Shikimate kinase, here from Actinomycetota, phosphorylates shikimate on the pathway to the aromatic amino acids. The site in question is an exposed edge of its beta sheet, together with the neighboring helices and loops, where arginines and acidic residues surround a nonpolar patch.

The target sequence is: MSEHRSGAEARSSVQTSGADHVVLVGMMGSGKTRVGRQLAGRLGLAFVDSDEQIERRHGRTVREIFETDGEPAFRRLEAEALAAAVGSPARSVIAAAGGVVLDARNRELLARAGTVVWLRARPEVLATRVGDHDHRPLLGDDALGVLRRLDAERTPLYREVADAVLDVGELSPDEAAARIAELVA

The starting design is a 67-residue minibinder: MRRDRDVAYWYRHRPVRVRADGRNPPLIQRLYEEYERRFRAREVASFDEALAESPYSEEEFERALAQ

Predicted complex (target, then binder):
Amino acid sequence: MSEHRSGAEARSSVQTSGADHVVLVGMMGSGKTRVGRQLAGRLGLAFVDSDEQIERRHGRTVREIFETDGEPAFRRLEAEALAAAVGSPARSVIAAAGGVVLDARNRELLARAGTVVWLRARPEVLATRVGDHDHRPLLGDDALGVLRRLDAERTPLYREVADAVLDVGELSPDEAAARIAELVA
Amino acid sequence: MRRDRDVAYWYRHRPVRVRADGRNPPLIQRLYEEYERRFRAREVASFDEALAESPYSEEEFERALAQ
């Protein structure tokens, strides 16, 4: 170990993760799943969606898990899904759950996962893109108000983990995927 | 400074790297700082918009990227 570079420092000069993944982070409504699928197709990589992984593993929708078991239980499943995806030896495009950045341990995993791209948009745009989706238990009846609050809380955390920031408010999923593909090529 | 990673933003279709070590061309550094401030203030929606509203021409920006 260096004089005290400690092997745990996030700024390692050697990337030692299993695969150099492409991870999409961002608020609900930013298009992580649709952009991620397009990107994986362009790169010839596997696509992993954290919410879909949770649902497959537990046989229930995210909404059902959240409503039955509560937010803390869901956050544990969210962290487990991220760790599994990042730990995979198969290089993948990973659409990470929007709240994954709330946990400092998850942020440490993201720092070593490969290329992290934050899909950024204003809450007003996000609100137009979220609909009656199964995992909108956090939104309730005031989608814009909730999104503004979550955006304020999460923005510094997304910025902390991001290697790139893509403004997606005026982009189709295919346009966003093309830009990310050029970054990681 | 050397502890952080470079962060990329997009100019149209091209990634523009903002170096963590602060060794950015002055124009790039200023645009990045203005974009972040204005985005948070809801004055612009994207890096491209911030550049388009800046006093810099596309030629000046392209020249800075070449540095």

All the structures and outcomes described here are computed, and none has been measured in an experiment.

At the start, the binder's first strand lies along the sheet edge, with its A8 making backbone hydrogen bonds to target D163 and V165. Binder W10 rests against target L166, R179 and L183, and binder R5 pairs with D163. The binder's first helix presents Y35, E36 and F39 to the area around target R120. Each round alters the parent, meaning the best design so far, and is compared with it. Changes are always to binder residues.

Round 1 tries R3I+Y35K, and predicted affinity is far lower. In the parent, loop residue R3 has no consistent partner, while Y35 hydrogen-bonds to target R120 and D167. The variant cannot be placed reliably on the target, so its contacts are unknown. Losing the tyrosine's bonds is a plausible cause, but this round cannot separate the changes.

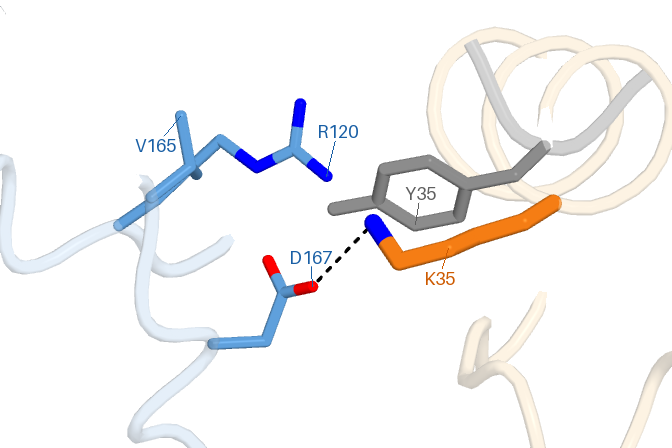
Y35K beside target R120, V165 and D167, with the old side chain in gray, the new one in orange and target residues in blue. In every panel, a dashed line is a polar contact in that particular model; the text goes by what most predictions agree on, which may be fewer bonds.

In round 2, Y9F increases predicted affinity by a large margin. This first-strand tyrosine lies against target V165, whereas phenylalanine, the same ring without the hydroxyl, only grazes it. Elsewhere, binder P15 picks up target E182, binder R40 is no longer near the like-charged target R120, and binder Y35 and S46 lose their packing against target D167. These mixed shifts do not explain so large a gain. The Y9F design becomes the parent.

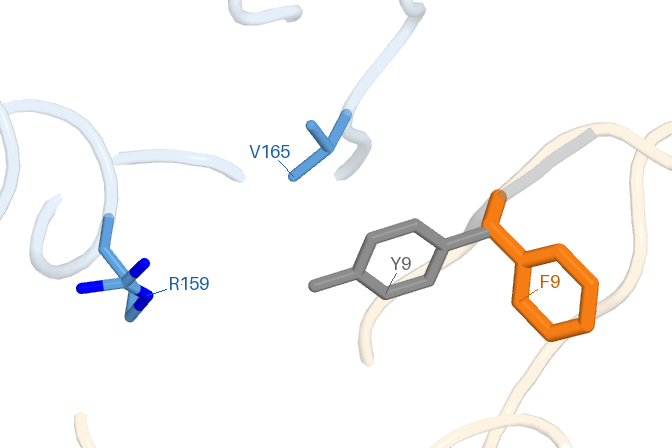
Y9F, shown with target R159 and V165.

Round 3 makes the change W10F next door on the strand, and predicted affinity decreases. Tryptophan spreads across target A164, V165, L166, R179 and L183, and hydrogen-bonds to the backbone of R179. Phenylalanine keeps most of that footprint, but it misses A164 and has no ring NH to donate. The patch appears to suit a larger ring that can also form a hydrogen bond, and W10 stays.

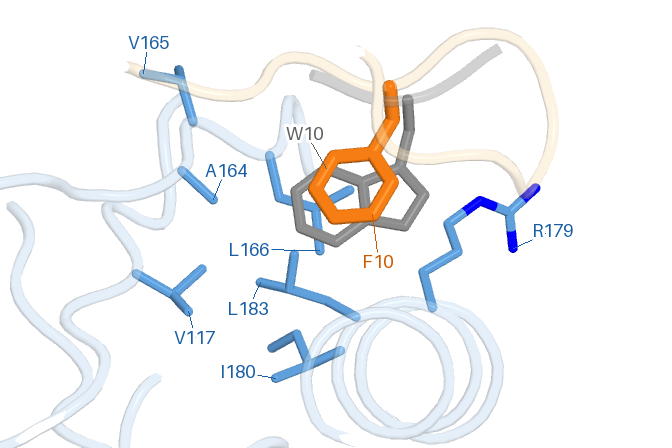
W10F among target A164, V165, L166, R179 and L183.

With R5Y in round 4, predicted affinity is much lower. From the loop before the first strand, R5 forms a salt bridge with target D163. The neutral tyrosine makes only glancing contact with D163 and target L183, which suggests that the charge pair helps secure this end of the strand. The parent keeps its arginine.

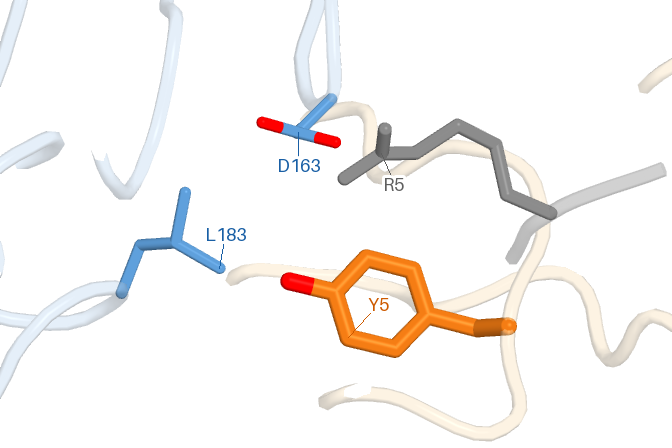
R5Y near target D163 and L183, with the old binder laid onto the new pose.

Round 5 tests R40A, and predicted affinity is essentially unchanged. In the parent, this first-helix arginine sits close to another positive side chain, target R159. Alanine has no lasting contact with the target. Removing a likely repulsion seems to achieve little by itself, and the change is not kept.

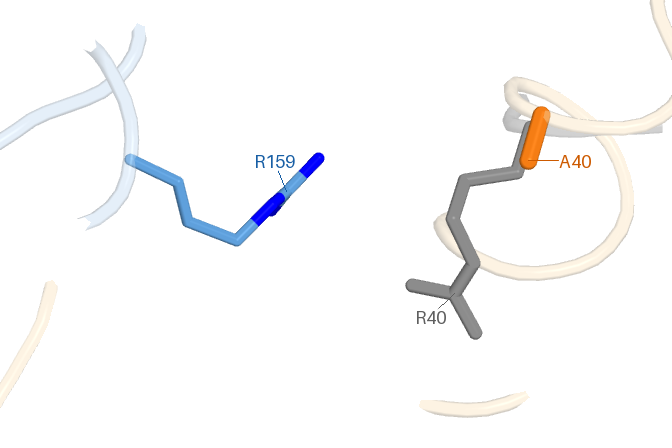
R40A, shown with target R159.

Round 6 brings S46K, which lowers predicted affinity. The serine, in the loop before the second helix, just brushes target D167. Lysine reaches target E170 and forms a salt bridge, but binder E49 now also lies near E170. That meeting of negative charges may offset the new pair, and exposed salt bridges often contribute little anyway. S46 remains.

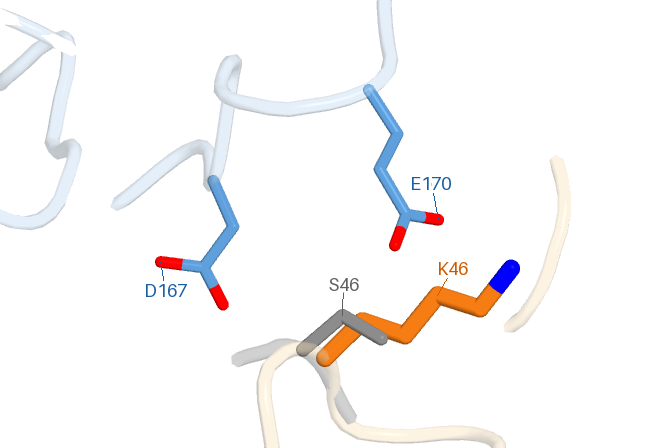
S46K beside target D167 and E170.

Round 7 combines R40E+R42G, and predicted affinity is higher. Glutamate at position 40 turns the like-charge encounter with target R159 into a salt bridge. In the following loop, R42 has a backbone hydrogen bond to target R122 and a salt bridge with target E124, but also sits near the positive target R148. Glycine sheds all of this and only skims R122, while binder F39 gains contact with target A121.

Since alanine at position 40 makes no clear difference, the new attraction is a reasonable explanation, though the glycine could matter as well. Both changes join Y9F in the new parent.

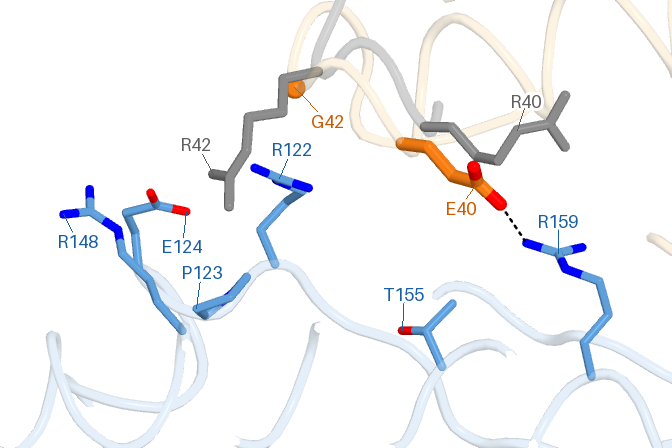
R40E+R42G with target R122, E124, R148, T155 and R159.

In round 8, R12Q+F39D decreases predicted affinity sharply. Loop position 12 bonds to target R179 through its backbone, and glutamine preserves that bond. On the first helix, F39 nestles against target R120, A121, R122 and D167, with a backbone hydrogen bond to R122. Aspartate trades these for salt bridges to target R120 and R159.

Meanwhile, binder E36 loses R120, binder E40 loses R159, and binder Y35 loses its bond to D167. The aspartate may simply take partners from its neighbors while giving up the ring's packing, although R12Q could share the cost. Neither change is kept.

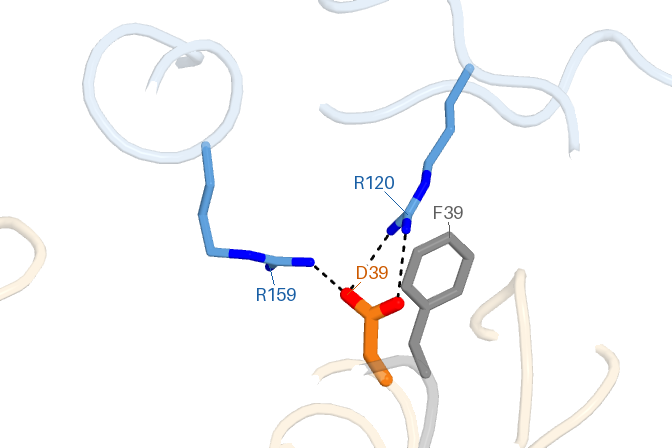
F39D with target R120 and R159, the old binder superimposed on the new pose.

Round 9 puts P15I into the second strand, and predicted affinity is lower. Proline and isoleucine both lean on target E182 and L183. Farther off, binder E40 gains contact with target T155, and binder W10 loses its hydrogen bond to target R179. The rigid proline may help hold the tryptophan in position, and it stays in the parent.

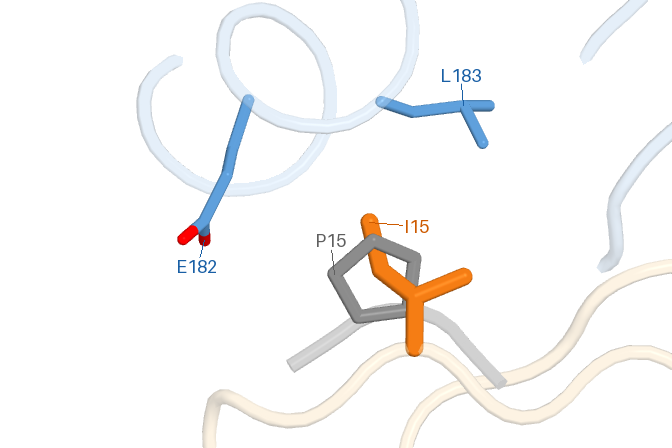
P15I next to target E182 and L183.

For R5W+F47G in round 10, predicted affinity is far lower. R5 lies against target D163, pairs with its charge and hydrogen-bonds to the backbone of target V161. Tryptophan settles against target T115 and L183 instead. In the second helix, F47 has faint contact with target D167, which glycine lacks.

The whole binder shifts. New contacts appear, including a salt bridge from binder R14 to target E182, but binder R12 and Y35 lose their hydrogen bonds. The result fits the importance of R5 seen in round 4, though glycine may also loosen its helix. The parent stands.

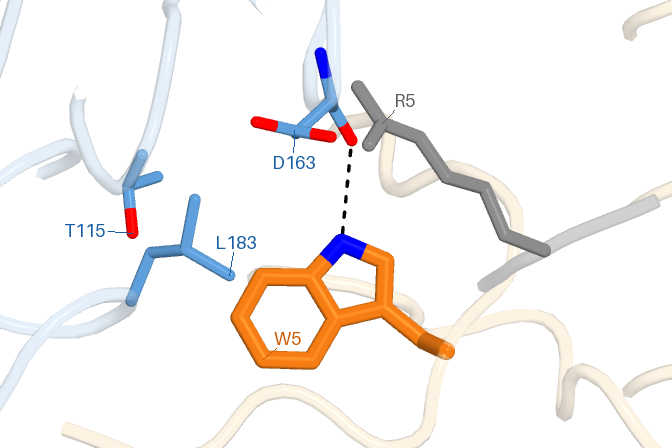
R5W with target T115, D163 and L183, the old binder overlaid on the new pose.

Round 11 tries Y35K alone, and predicted affinity decreases greatly. The tyrosine's hydroxyl can both donate and accept hydrogen bonds, which suits its oppositely charged partners, target R120 and D167. Lysine forms a salt bridge with D167 but brings a positive charge close to R120, and binder E36 and E40 lose their pairing with target R159. This spot seems to prefer a neutral, polar ring. Y35K is dropped, and its effect here could be enough to account for round 1.

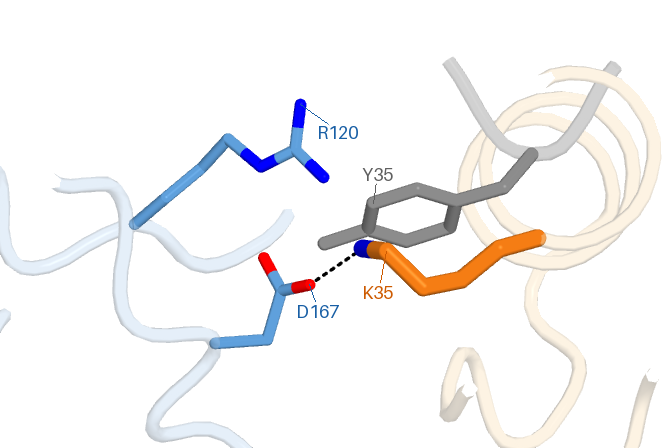
Y35K beside target R120 and D167.

Round 12 reverses a charge with R3E, leaving predicted affinity about level. The loop arginine rests against target E160 in this parent, while glutamate finds no stable partner. That contact appears to contribute little, and the parent carries on as it is.

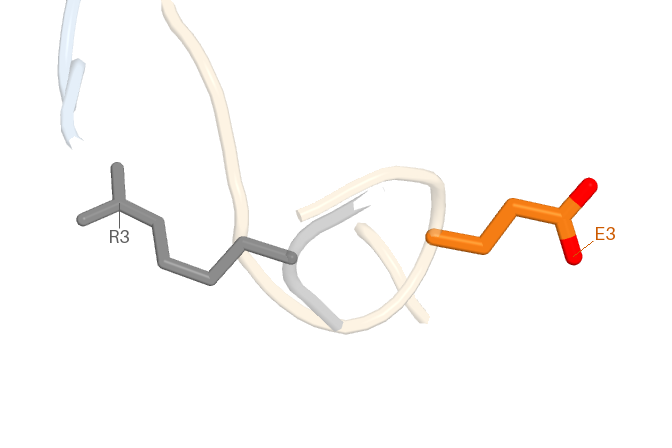
R3E, with the old binder laid onto the new pose and no target residue near enough to draw.

Round 13 pairs A8P+W10F, giving much lower predicted affinity. Proline retains alanine's contact with target A164 and its backbone bond to target V165, but it has no backbone NH, and the bond to target D163 disappears. Phenylalanine again loses A164 and the hydrogen bond to target R179. W10F alone costs less on an earlier parent, which suggests that interrupting the strand pairing adds to the damage. Both changes are discarded.

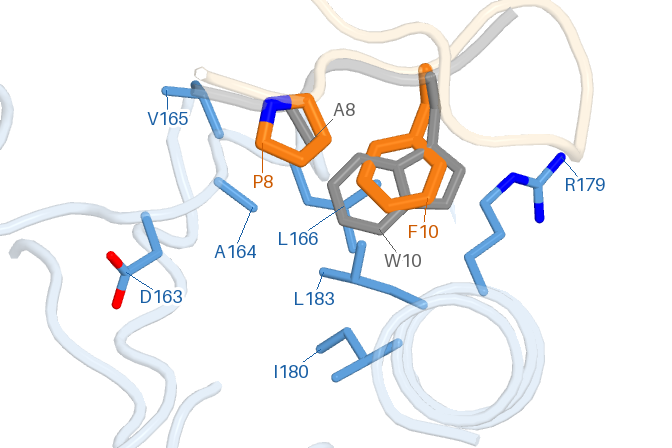
A8P+W10F along target D163, A164, V165, L166, R179 and L183.

With R5F+A8L in round 14, predicted affinity decreases steeply. Phenylalanine lies against target A162 and D163 but supplies neither the arginine's salt bridge nor its hydrogen bond to target V161. Leucine keeps the strand pairing and adds contact with target L183, while binder W10 loses its hydrogen bond and binder P15 loses target E182. Losing R5 is a likely cause, but crowding by leucine cannot be excluded. Neither change goes forward.

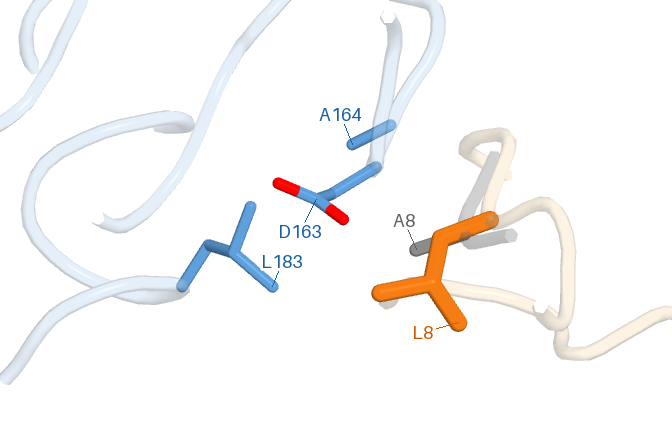
A8L with target D163, A164 and L183.

Round 15 tests R3N+E36D, and predicted affinity stays about the same. Asparagine exchanges the arginine's contact with target E160 for a hydrogen bond to the backbone of target R159. The shorter acid at helix position 36 still pairs with target R120 and R159, and binder E40 gains a salt bridge to R120. Either acid appears to serve, at least in this combination, and the parent is retained.

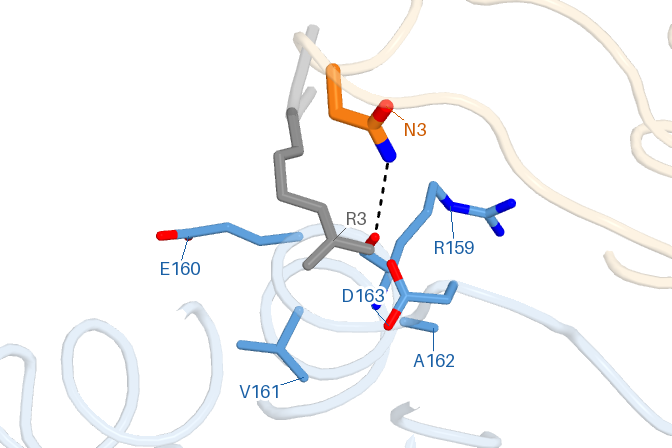
R3N beside the target stretch from R159 to D163.

The best design overall is the one from round 7, carrying Y9F+R40E+R42G. Its predicted affinity is far higher than the starting design's, and its interface is modelled with confidence.

Its sequence is: MRRDRDVAFWYRHRPVRVRADGRNPPLIQRLYEEYERRFEAGEVASFDEALAESPYSEEEFERALAQ

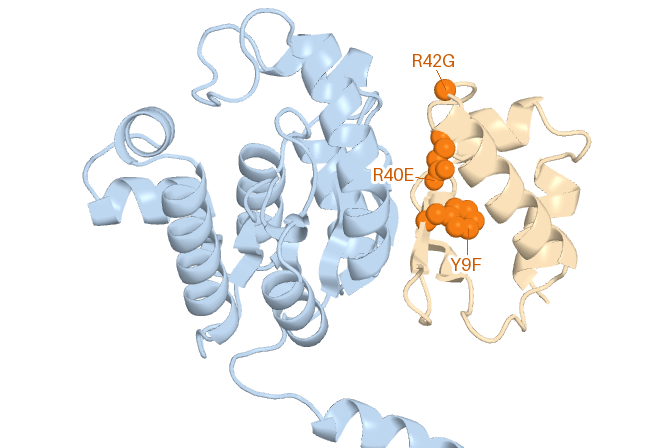
The whole final complex, with the target in pale blue, the binder in pale orange and the side chains changed by Y9F+R40E+R42G as orange spheres.

Against this target, the predictions favor a binder strand that pairs with the backbone of target D163 and V165, with alanine at binder position 8 and its NH available. They favor tryptophan at 10 to cover the patch around target L166 and L183 and bond to R179, proline nearby at 15, and arginine at 5 to meet D163. Phenylalanine is strongly preferred to tyrosine at 9, for reasons the contacts leave open.

On the binder's first helix, the predictions favor tyrosine at 35 between target R120 and D167. They also point to an aromatic ring at 39, acids at 36 and 40 facing the target's arginines, and glycine in the loop at 42, though these preferences rest on combined changes. Position 3 looks tolerant.

The changes to avoid, by the same predictions, are aromatic replacements for R5, a smaller ring at 10, isoleucine at 15, lysine at 35 or 46, and probably proline at 8 and aspartate at 39. Several variants gain a salt bridge and still have lower predicted affinity, so any new charge should be weighed against the charges around it and the packing or hydrogen bonds it replaces.